A phenylalanine one place from the end of the target's chain lies on an exposed strand, where side chains from both a strand and a helix of the starting binder meet it. The target is an IrrE N-terminal-like domain-containing protein from Clostridium, and the binder is an 83-residue miniprotein.

Target sequence: MNNYEKLLTKAEKEGVSVVEVDFRNNLPCAKCHGNKIYINGNVSTKEKYCVLAEELGHYKLTVGNITNLQDVRNVKQELLARKWGYNQNVGILGLIRSFENGCKTSKEIADFLGVTESYLEDAIDYYRCKYGVSCKIDNYEVRFIPNLMIGKFF

Starting binder: NNEKIKKVRITAGLKFQAPGRSGEEAVEEVKNIGLEMAKDFLRDYYNGRVAAIELEILDLDVKILPESIEMEIVVNATVYVIQ

Folding the sequences together gives this model.
């Protein structure tokens, strides 16, 4: 079962129906309406995985609020949904696991995580904003400035 | 002043990679960043009670890949620990 299929299973367990539809374009996008997430089926599995994680982030924020009373300025909600998706699909531990799996390039890391390279880059930008220079866990350091570096101290 | 500095010698290693970096021109910068990472770990090991750290490279293994640089650095570290 690939990462996208695992995330579909997680969504179902939380009461979310995910429906792949033809948006008549090749844009990686989705829409959440009630407990349903409509995903553009015309894109790659990696793109669907990235988009689904973000829409599940939106769904979780909406479940915590009253229904559909229009909130005009959603920049912070969009950012929170993206944060949720990055932690779901990448994570500091995900980067460490990619290093231990022998992934050496951004492409290999993205392939290991099941995401697009552009999604990986966006996640790393988020972690750079959150942690600054680096984040250390046990004997590992994930550094974000000037670029991504993953190291193991011994 | 009764503050004491203890001189500690320790051998340490760091294996790391820099995805998206490549070419021989980046090696010196990547090496210097790796040395800073090693100092960061040593400072944390002594709970930040470190006046200075001196590193001597004992071994440096560099692999320049098309879209990555991988390094392993082994150092002799002299750590000046504040008692």
């Amino acid at each position: 079962m690939n990462n996208y299929e695992k995330l579909l299973t997680k969504a179902e367990k939380e009461g979310v129906s995910v429906v792949e539809v033809d948006f008549r374009n090749n844009l990686p996008c989705a829409k959440c309406h009630g407990n349903k997430i409509y995903i553009n089926g015309n894109v790659s599995t990696k793109e669907k995985y990235c988009v689904l994680a973000e829409e599940l982030g939106h769904y979780k924020l909406t479940v915590g609020n009253i229904t559909n009373l229009q909130d005009v300025r959603n920049v912070k909600q969009e950012l929170l949904a993206r944060k949720w998706g990055y932690n779901q699909n990448v994570g500091i531990l995900g980067l460490i696991r990619s290093f231990e799996n022998g992934c050496k390039t951004s492409k290999e890391i993205a392939d290991f995580l099941g995401v697009t390279e552009s999604y990986l880059e966006d996640a790393i930008d988020y972690y750079r904003c959150k942690y600054g220079v680096s984040c250390k866990i046990d004997n590992y350091e994930v550094r974000f400035i000037p670029n991504l570096m993953i190291g193991k101290f011994f | 002043n009764n503050e004491k500095i203890k001189k500690v010698r320790i051998t340490a290693g760091l294996k790391f990679q820099a995805p998206g970096r490549s070419g021989e021109e980046a090696v010196e910068e990547v090496k210097n960043i790796g040395l800073e990472m090693a100092k960061d770990f040593l400072r944390d090991y002594y709970n930040g009670r470190v006046a200075a750290i001196e590193l001597e490279i004992l071994d440096l293994d560099v692999k320049i890949l098309p879209e990555s640089i991988e390094m392993e650095i082994v150092v002799n570290a002299t750590v000046y620990v504040i008692q």

All structures and binding outcomes here are computed, not measured. The phenylalanine is the target's Phe153, and its strand pairs with the binder's first strand through backbone hydrogen bonds. Residues numbered 99 and above belong to the target. Each trial makes replacements in the parent, the best binder so far.

Trial 1 combines Arg21→Tyr with Asp44→Gln, and predicted affinity is about the same. In a binder loop, tyrosine still rests against the target's Asn147 but lacks arginine's hydrogen bond. On the first helix, glutamine gives up a salt bridge to Lys136. Neither polar link appears essential, and the parent stays.

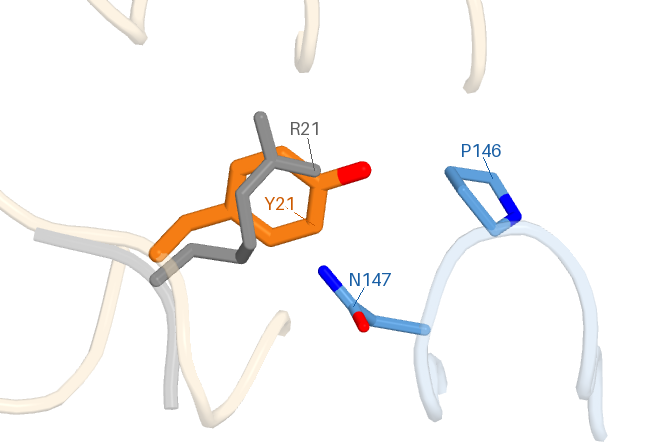
Arg21→Tyr beside the target's Pro146 and Asn147, with the old side chain gray, the new one orange and target residues blue. The close-ups each come from a single predicted structure, whose polar contacts are dashed; the text goes by what most predictions agree on, which may be fewer bonds.

Trial 2, Arg21→Thr, leaves predicted binding essentially unchanged. The short threonine hardly reaches Asn147, while the binder's Asp40 gains a salt bridge to Arg143. The loop contact may be worth little, or the new bridge may offset its loss.

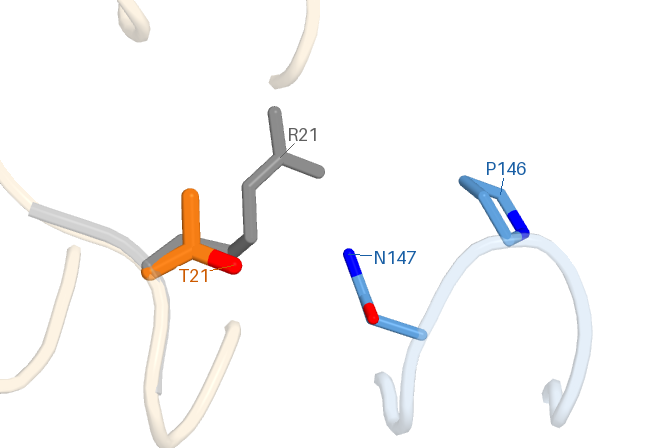
Arg21→Thr near the target's Pro146 and Asn147.

In trial 3, Leu14→Tyr and Glu70→Tyr bring no predicted gain or loss. Tyr14, on the pairing strand, keeps leucine's contacts with Gly151 and Phe153 and adds Lys152. Tyr70, on the third strand, lies against Lys104 where glutamate forms a salt bridge. The two rings are tolerated but not kept.

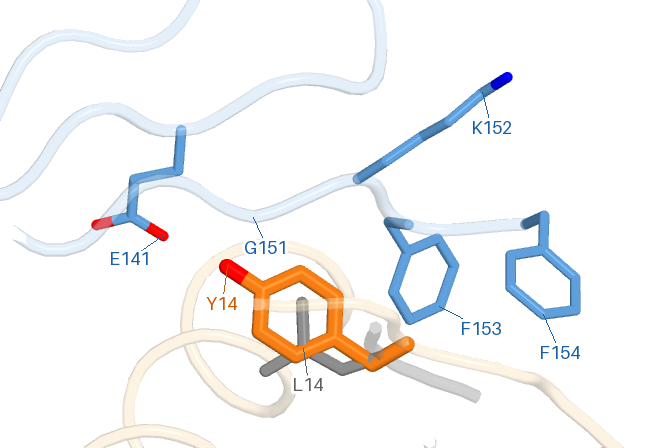
Leu14→Tyr among the target's Gly151, Lys152 and Phe153.

Trial 4 makes Gln17→Ile, and predicted affinity is far higher. This pairing-strand position keeps its backbone hydrogen bond to Ile150 and its contact with Phe99. It loses a hydrogen bond to the backbone of Cys103 but now nestles against Lys104 and Ile150. Phenylalanine, isoleucine and the hydrocarbon stem of lysine make a largely nonpolar patch, which probably suits isoleucine better than a polar amide. This design becomes the parent.

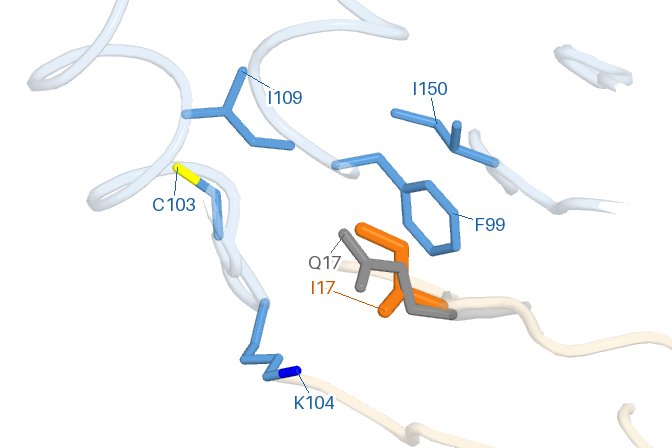
Gln17→Ile with the target's Phe99, Cys103, Lys104 and Ile150.

With Phe16→Ala and Ala18→Met, trial 5 is predicted to bind about as well as the parent. Both strand positions still touch the target's Met149, and Met18 also reaches Asn147. Shrinking one side chain may balance enlarging the other, and neither is carried forward.

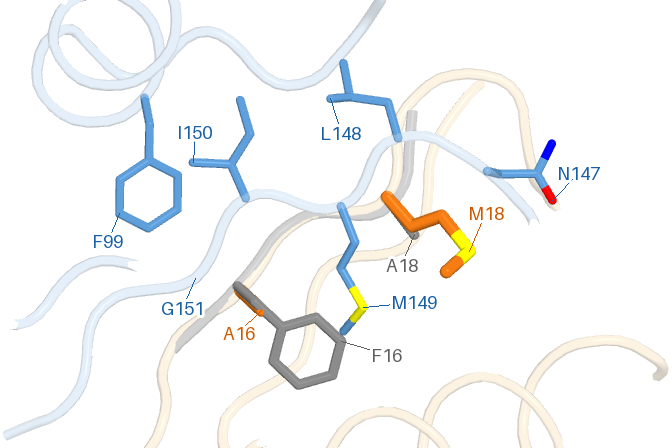
Phe16→Ala and Ala18→Met around the target's Asn147 and Met149.

Trial 6 pairs Ala18→Ser with Asp44→Phe, and predicted binding is stronger. Serine stays against Met149 and adds a hydrogen bond to Asn147, while phenylalanine trades the salt bridge with Lys136 for packing against it. Elsewhere, the binder's Met37 reaches Met149 as Phe16 eases away from it, and Asp40 bridges to Arg143. Either replacement could be responsible, and both enter the parent.

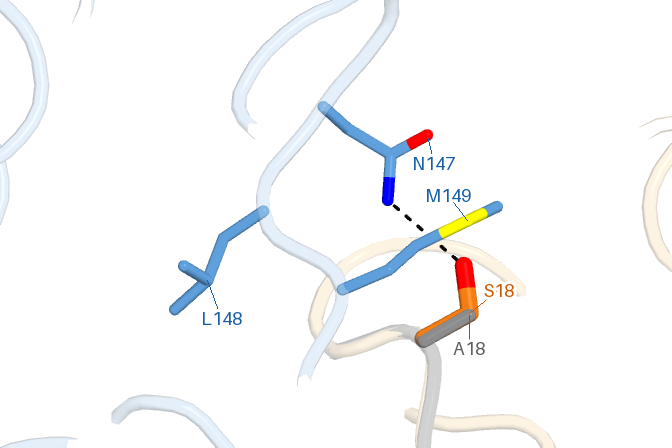
Ala18→Ser beside the target's Asn147, Leu148 and Met149.

Trial 7, Phe16→Asn with Phe44→Trp, gives a large predicted loss. Phe16 only brushes the target around Met149, and asparagine makes no lasting contact at all. Tryptophan lies against Val133 and Arg143 instead of Lys136. The whole binder sits differently, so the loss cannot be pinned on one contact.

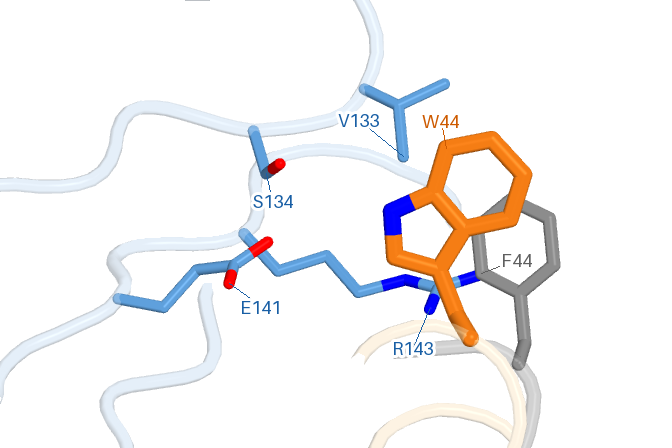
Phe44→Trp near the target's Val133 and Arg143, with the old binder overlaid on the new pose.

Trial 8 makes Met37→Gln and Phe41→Leu, and predicted affinity is far lower. From the helix, Met37 spans Glu141, Arg143 and Met149, whereas glutamine keeps only Glu141, hydrogen bonding to its backbone. Leu41 retains Phe153 and exchanges Asn139 for Glu141. One hydrogen bond seems poor compensation for the nonpolar surface removed.

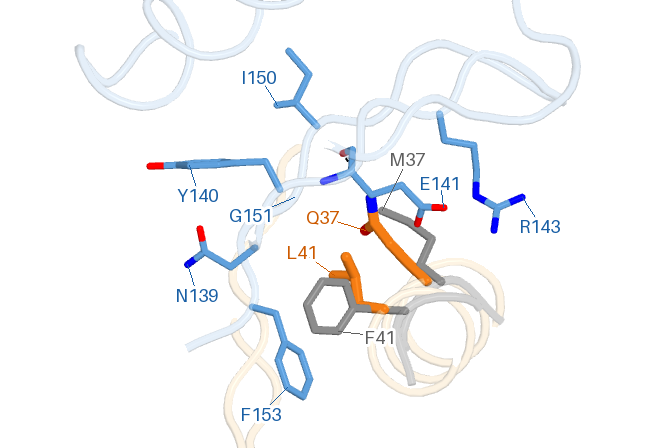
Met37→Gln and Phe41→Leu facing the target's Glu141, Arg143 and Phe153.

In trial 9, Leu14→Val and Ile17→His make predicted binding much weaker. The shorter valine holds Phe153 but loses Gly151. Histidine keeps isoleucine's neighbours and restores the hydrogen bond to Cys103. As with glutamine, a polar group may suit this patch poorly, although valine could share the blame.

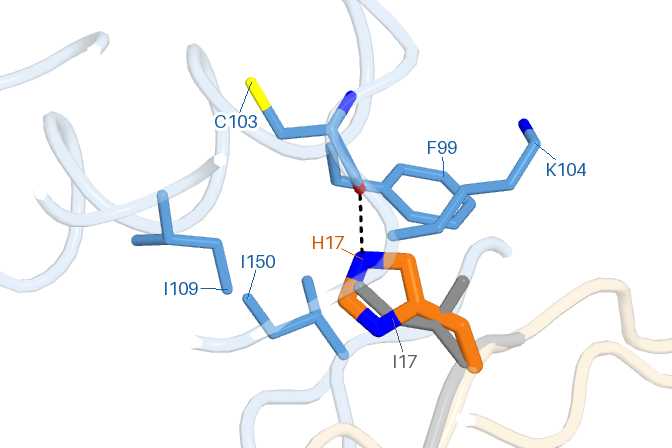
Ile17→His among the target's Phe99, Cys103, Lys104 and Ile150.

Trial 10 is Arg21→Lys, and predicted affinity holds level. Lysine preserves the positive charge and the contact with Asn147 but not the hydrogen bond, again suggesting that this bond contributes little. The parent keeps arginine.

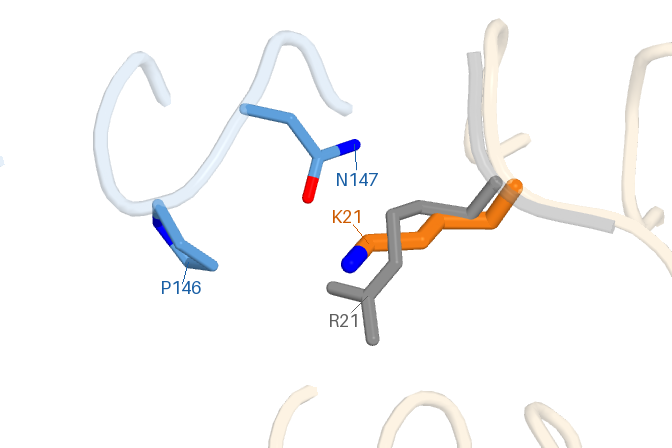
Arg21→Lys next to the target's Pro146 and Asn147.

Carrying Met37→Tyr and Asp40→Glu, trial 11 is predicted to bind far worse. Tyrosine hydrogen bonds to the backbones of Glu141 and Gly151 but leaves Arg143 and Met149, and the binder's Leu14, Ser18 and Ile33 each lose some packing. Glu40 behaves like aspartate, bridging to Arg143 near the like-charged Glu141. The rigid ring at 37 is therefore the likelier cause, though it is not tested alone.

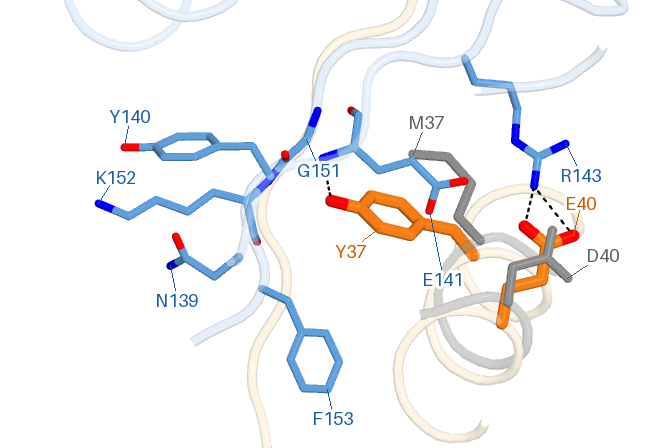
Met37→Tyr and Asp40→Glu with the target's Glu141, Arg143 and Gly151.

Trial 12 joins Leu14→Glu to Ser68→Tyr, and predicted affinity is much lower. Glutamate loses leucine's hold on Gly151 and Phe153, a surface with little to offer a charge. On the third strand, tyrosine lies against Lys104 and Thr105 but forfeits serine's hydrogen bond to the Lys104 backbone. Both changes plausibly cost something.

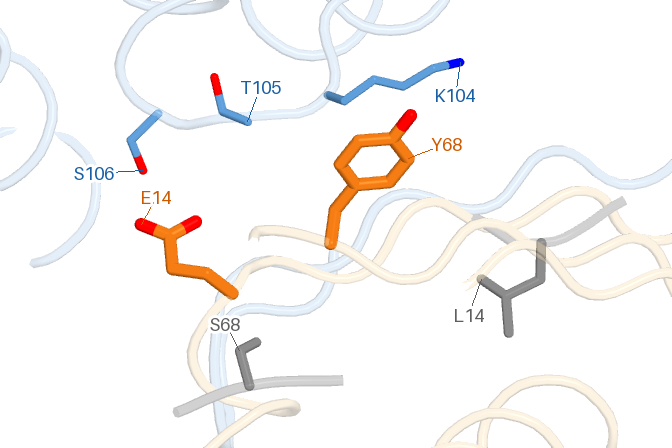
Leu14→Glu and Ser68→Tyr, with the target's Lys104, Thr105 and Ser106 drawn and the old binder overlaid on the new pose.

Trial 13, Phe16→Val, brings a predicted loss. Valine touches Met149 and Gly151 more steadily than phenylalanine does, so its own contacts do not explain the result. The bridge from Asp40 to Arg143 disappears, but its importance is uncertain.

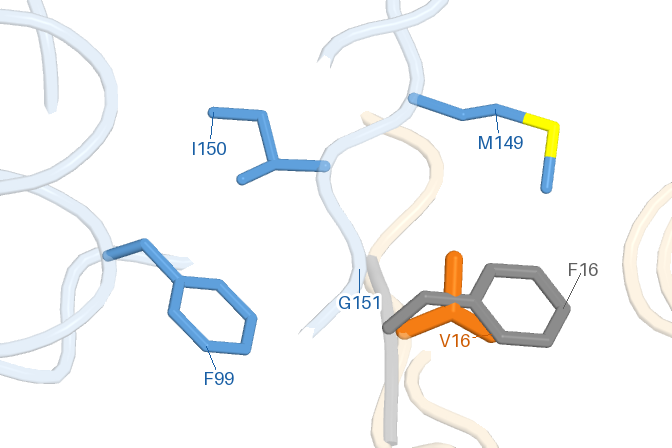
Phe16→Val beside the target's Met149, Ile150 and Gly151.

In trial 14, Glu36→Trp and Asp40→Gln give weaker predicted binding. Tryptophan extends from the helix onto Val133 and Arg143, where glutamate only grazes Arg143. Glutamine removes both the repulsion from Glu141 and the salt bridge to Arg143. Losing two negative charges near that arginine may outweigh the added packing.

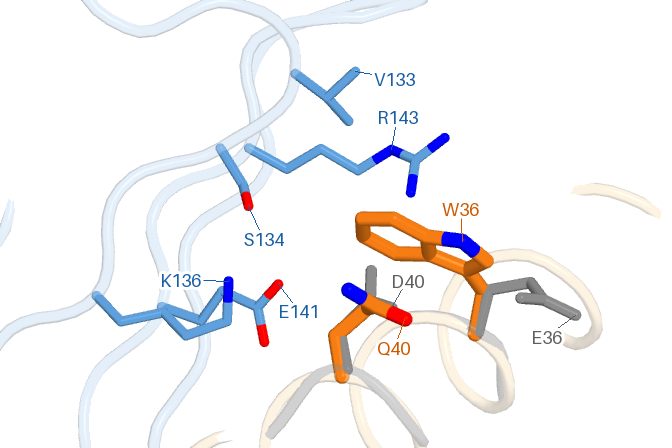
Glu36→Trp and Asp40→Gln near the target's Val133, Glu141 and Arg143.

Trial 15 makes Ala38→Ile and Asp61→Lys, and predicted affinity is higher. Helix position 38 only skims Phe153 with either side chain, and position 61, on the second strand, has no stable target contact before or after. The effect may be indirect: the binder's Leu14 now reaches Lys152 and its Val74 meets Phe154, while Met37 leaves Met149 and Asp40 loses both its charge interactions. Both replacements pass into the parent.

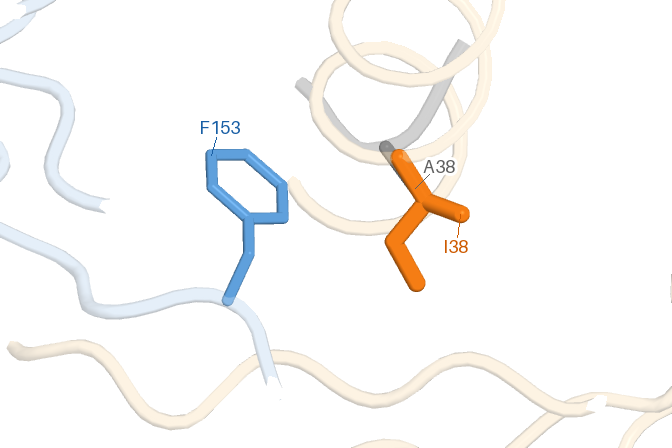
Ala38→Ile beside the target's Phe153.

Trial 16, Ser68→Thr with Glu72→Trp, makes no clear difference to predicted binding. Threonine retains a hydroxyl and the hydrogen bond to the Lys104 backbone, and it leans on that lysine as the binder's Leu65 lets go. Despite its size, tryptophan touches Phe154 less than glutamate does. The parent stands.

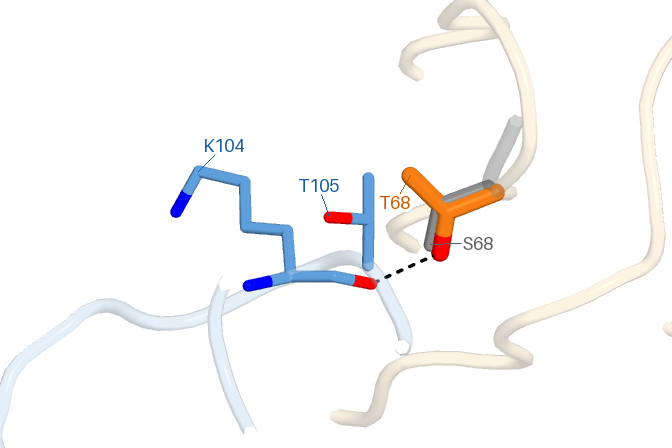
Ser68→Thr with the target's Lys104 and Thr105.

The best design overall comes from trial 15. It carries Gln17→Ile, Ala18→Ser, Ala38→Ile, Asp44→Phe and Asp61→Lys, and is predicted to bind far better than the start, through a confidently modelled interface.

Best binder: NNEKIKKVRITAGLKFISPGRSGEEAVEEVKNIGLEMIKDFLRFYYNGRVAAIELEILDLKVKILPESIEMEIVVNATVYVIQ

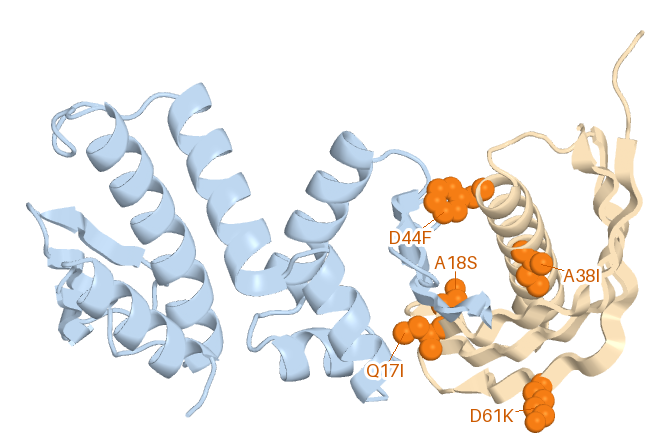
The whole final complex, with the target pale blue, the binder pale orange and side chains that differ from the start as orange spheres.

The predictions favor a binder strand whose positions 13, 15 and 17 pair with the backbones of the target's Phe154, Lys152 and Ile150. The clearest preference is for nonpolar isoleucine at 17, against Phe99, Lys104 and Ile150. Leucine at 14 covers Gly151 and Phe153, with tyrosine tolerated, while Ile33, Met37 and Phe41 supply a hydrophobic helix face. A small hydroxyl side chain at 68 suits the Lys104 backbone. Ser18 with Phe44, and Ile38 with Lys61, are supported only as pairs, and position 21 accepts varied side chains.

The predictions disfavor polar residues at 17 and valine at 16. On the less certain evidence of paired replacements, they also argue against shortening or charging position 14, putting asparagine at 16, or placing glutamine or tyrosine at 37, where new hydrogen bonds come at the expense of packing.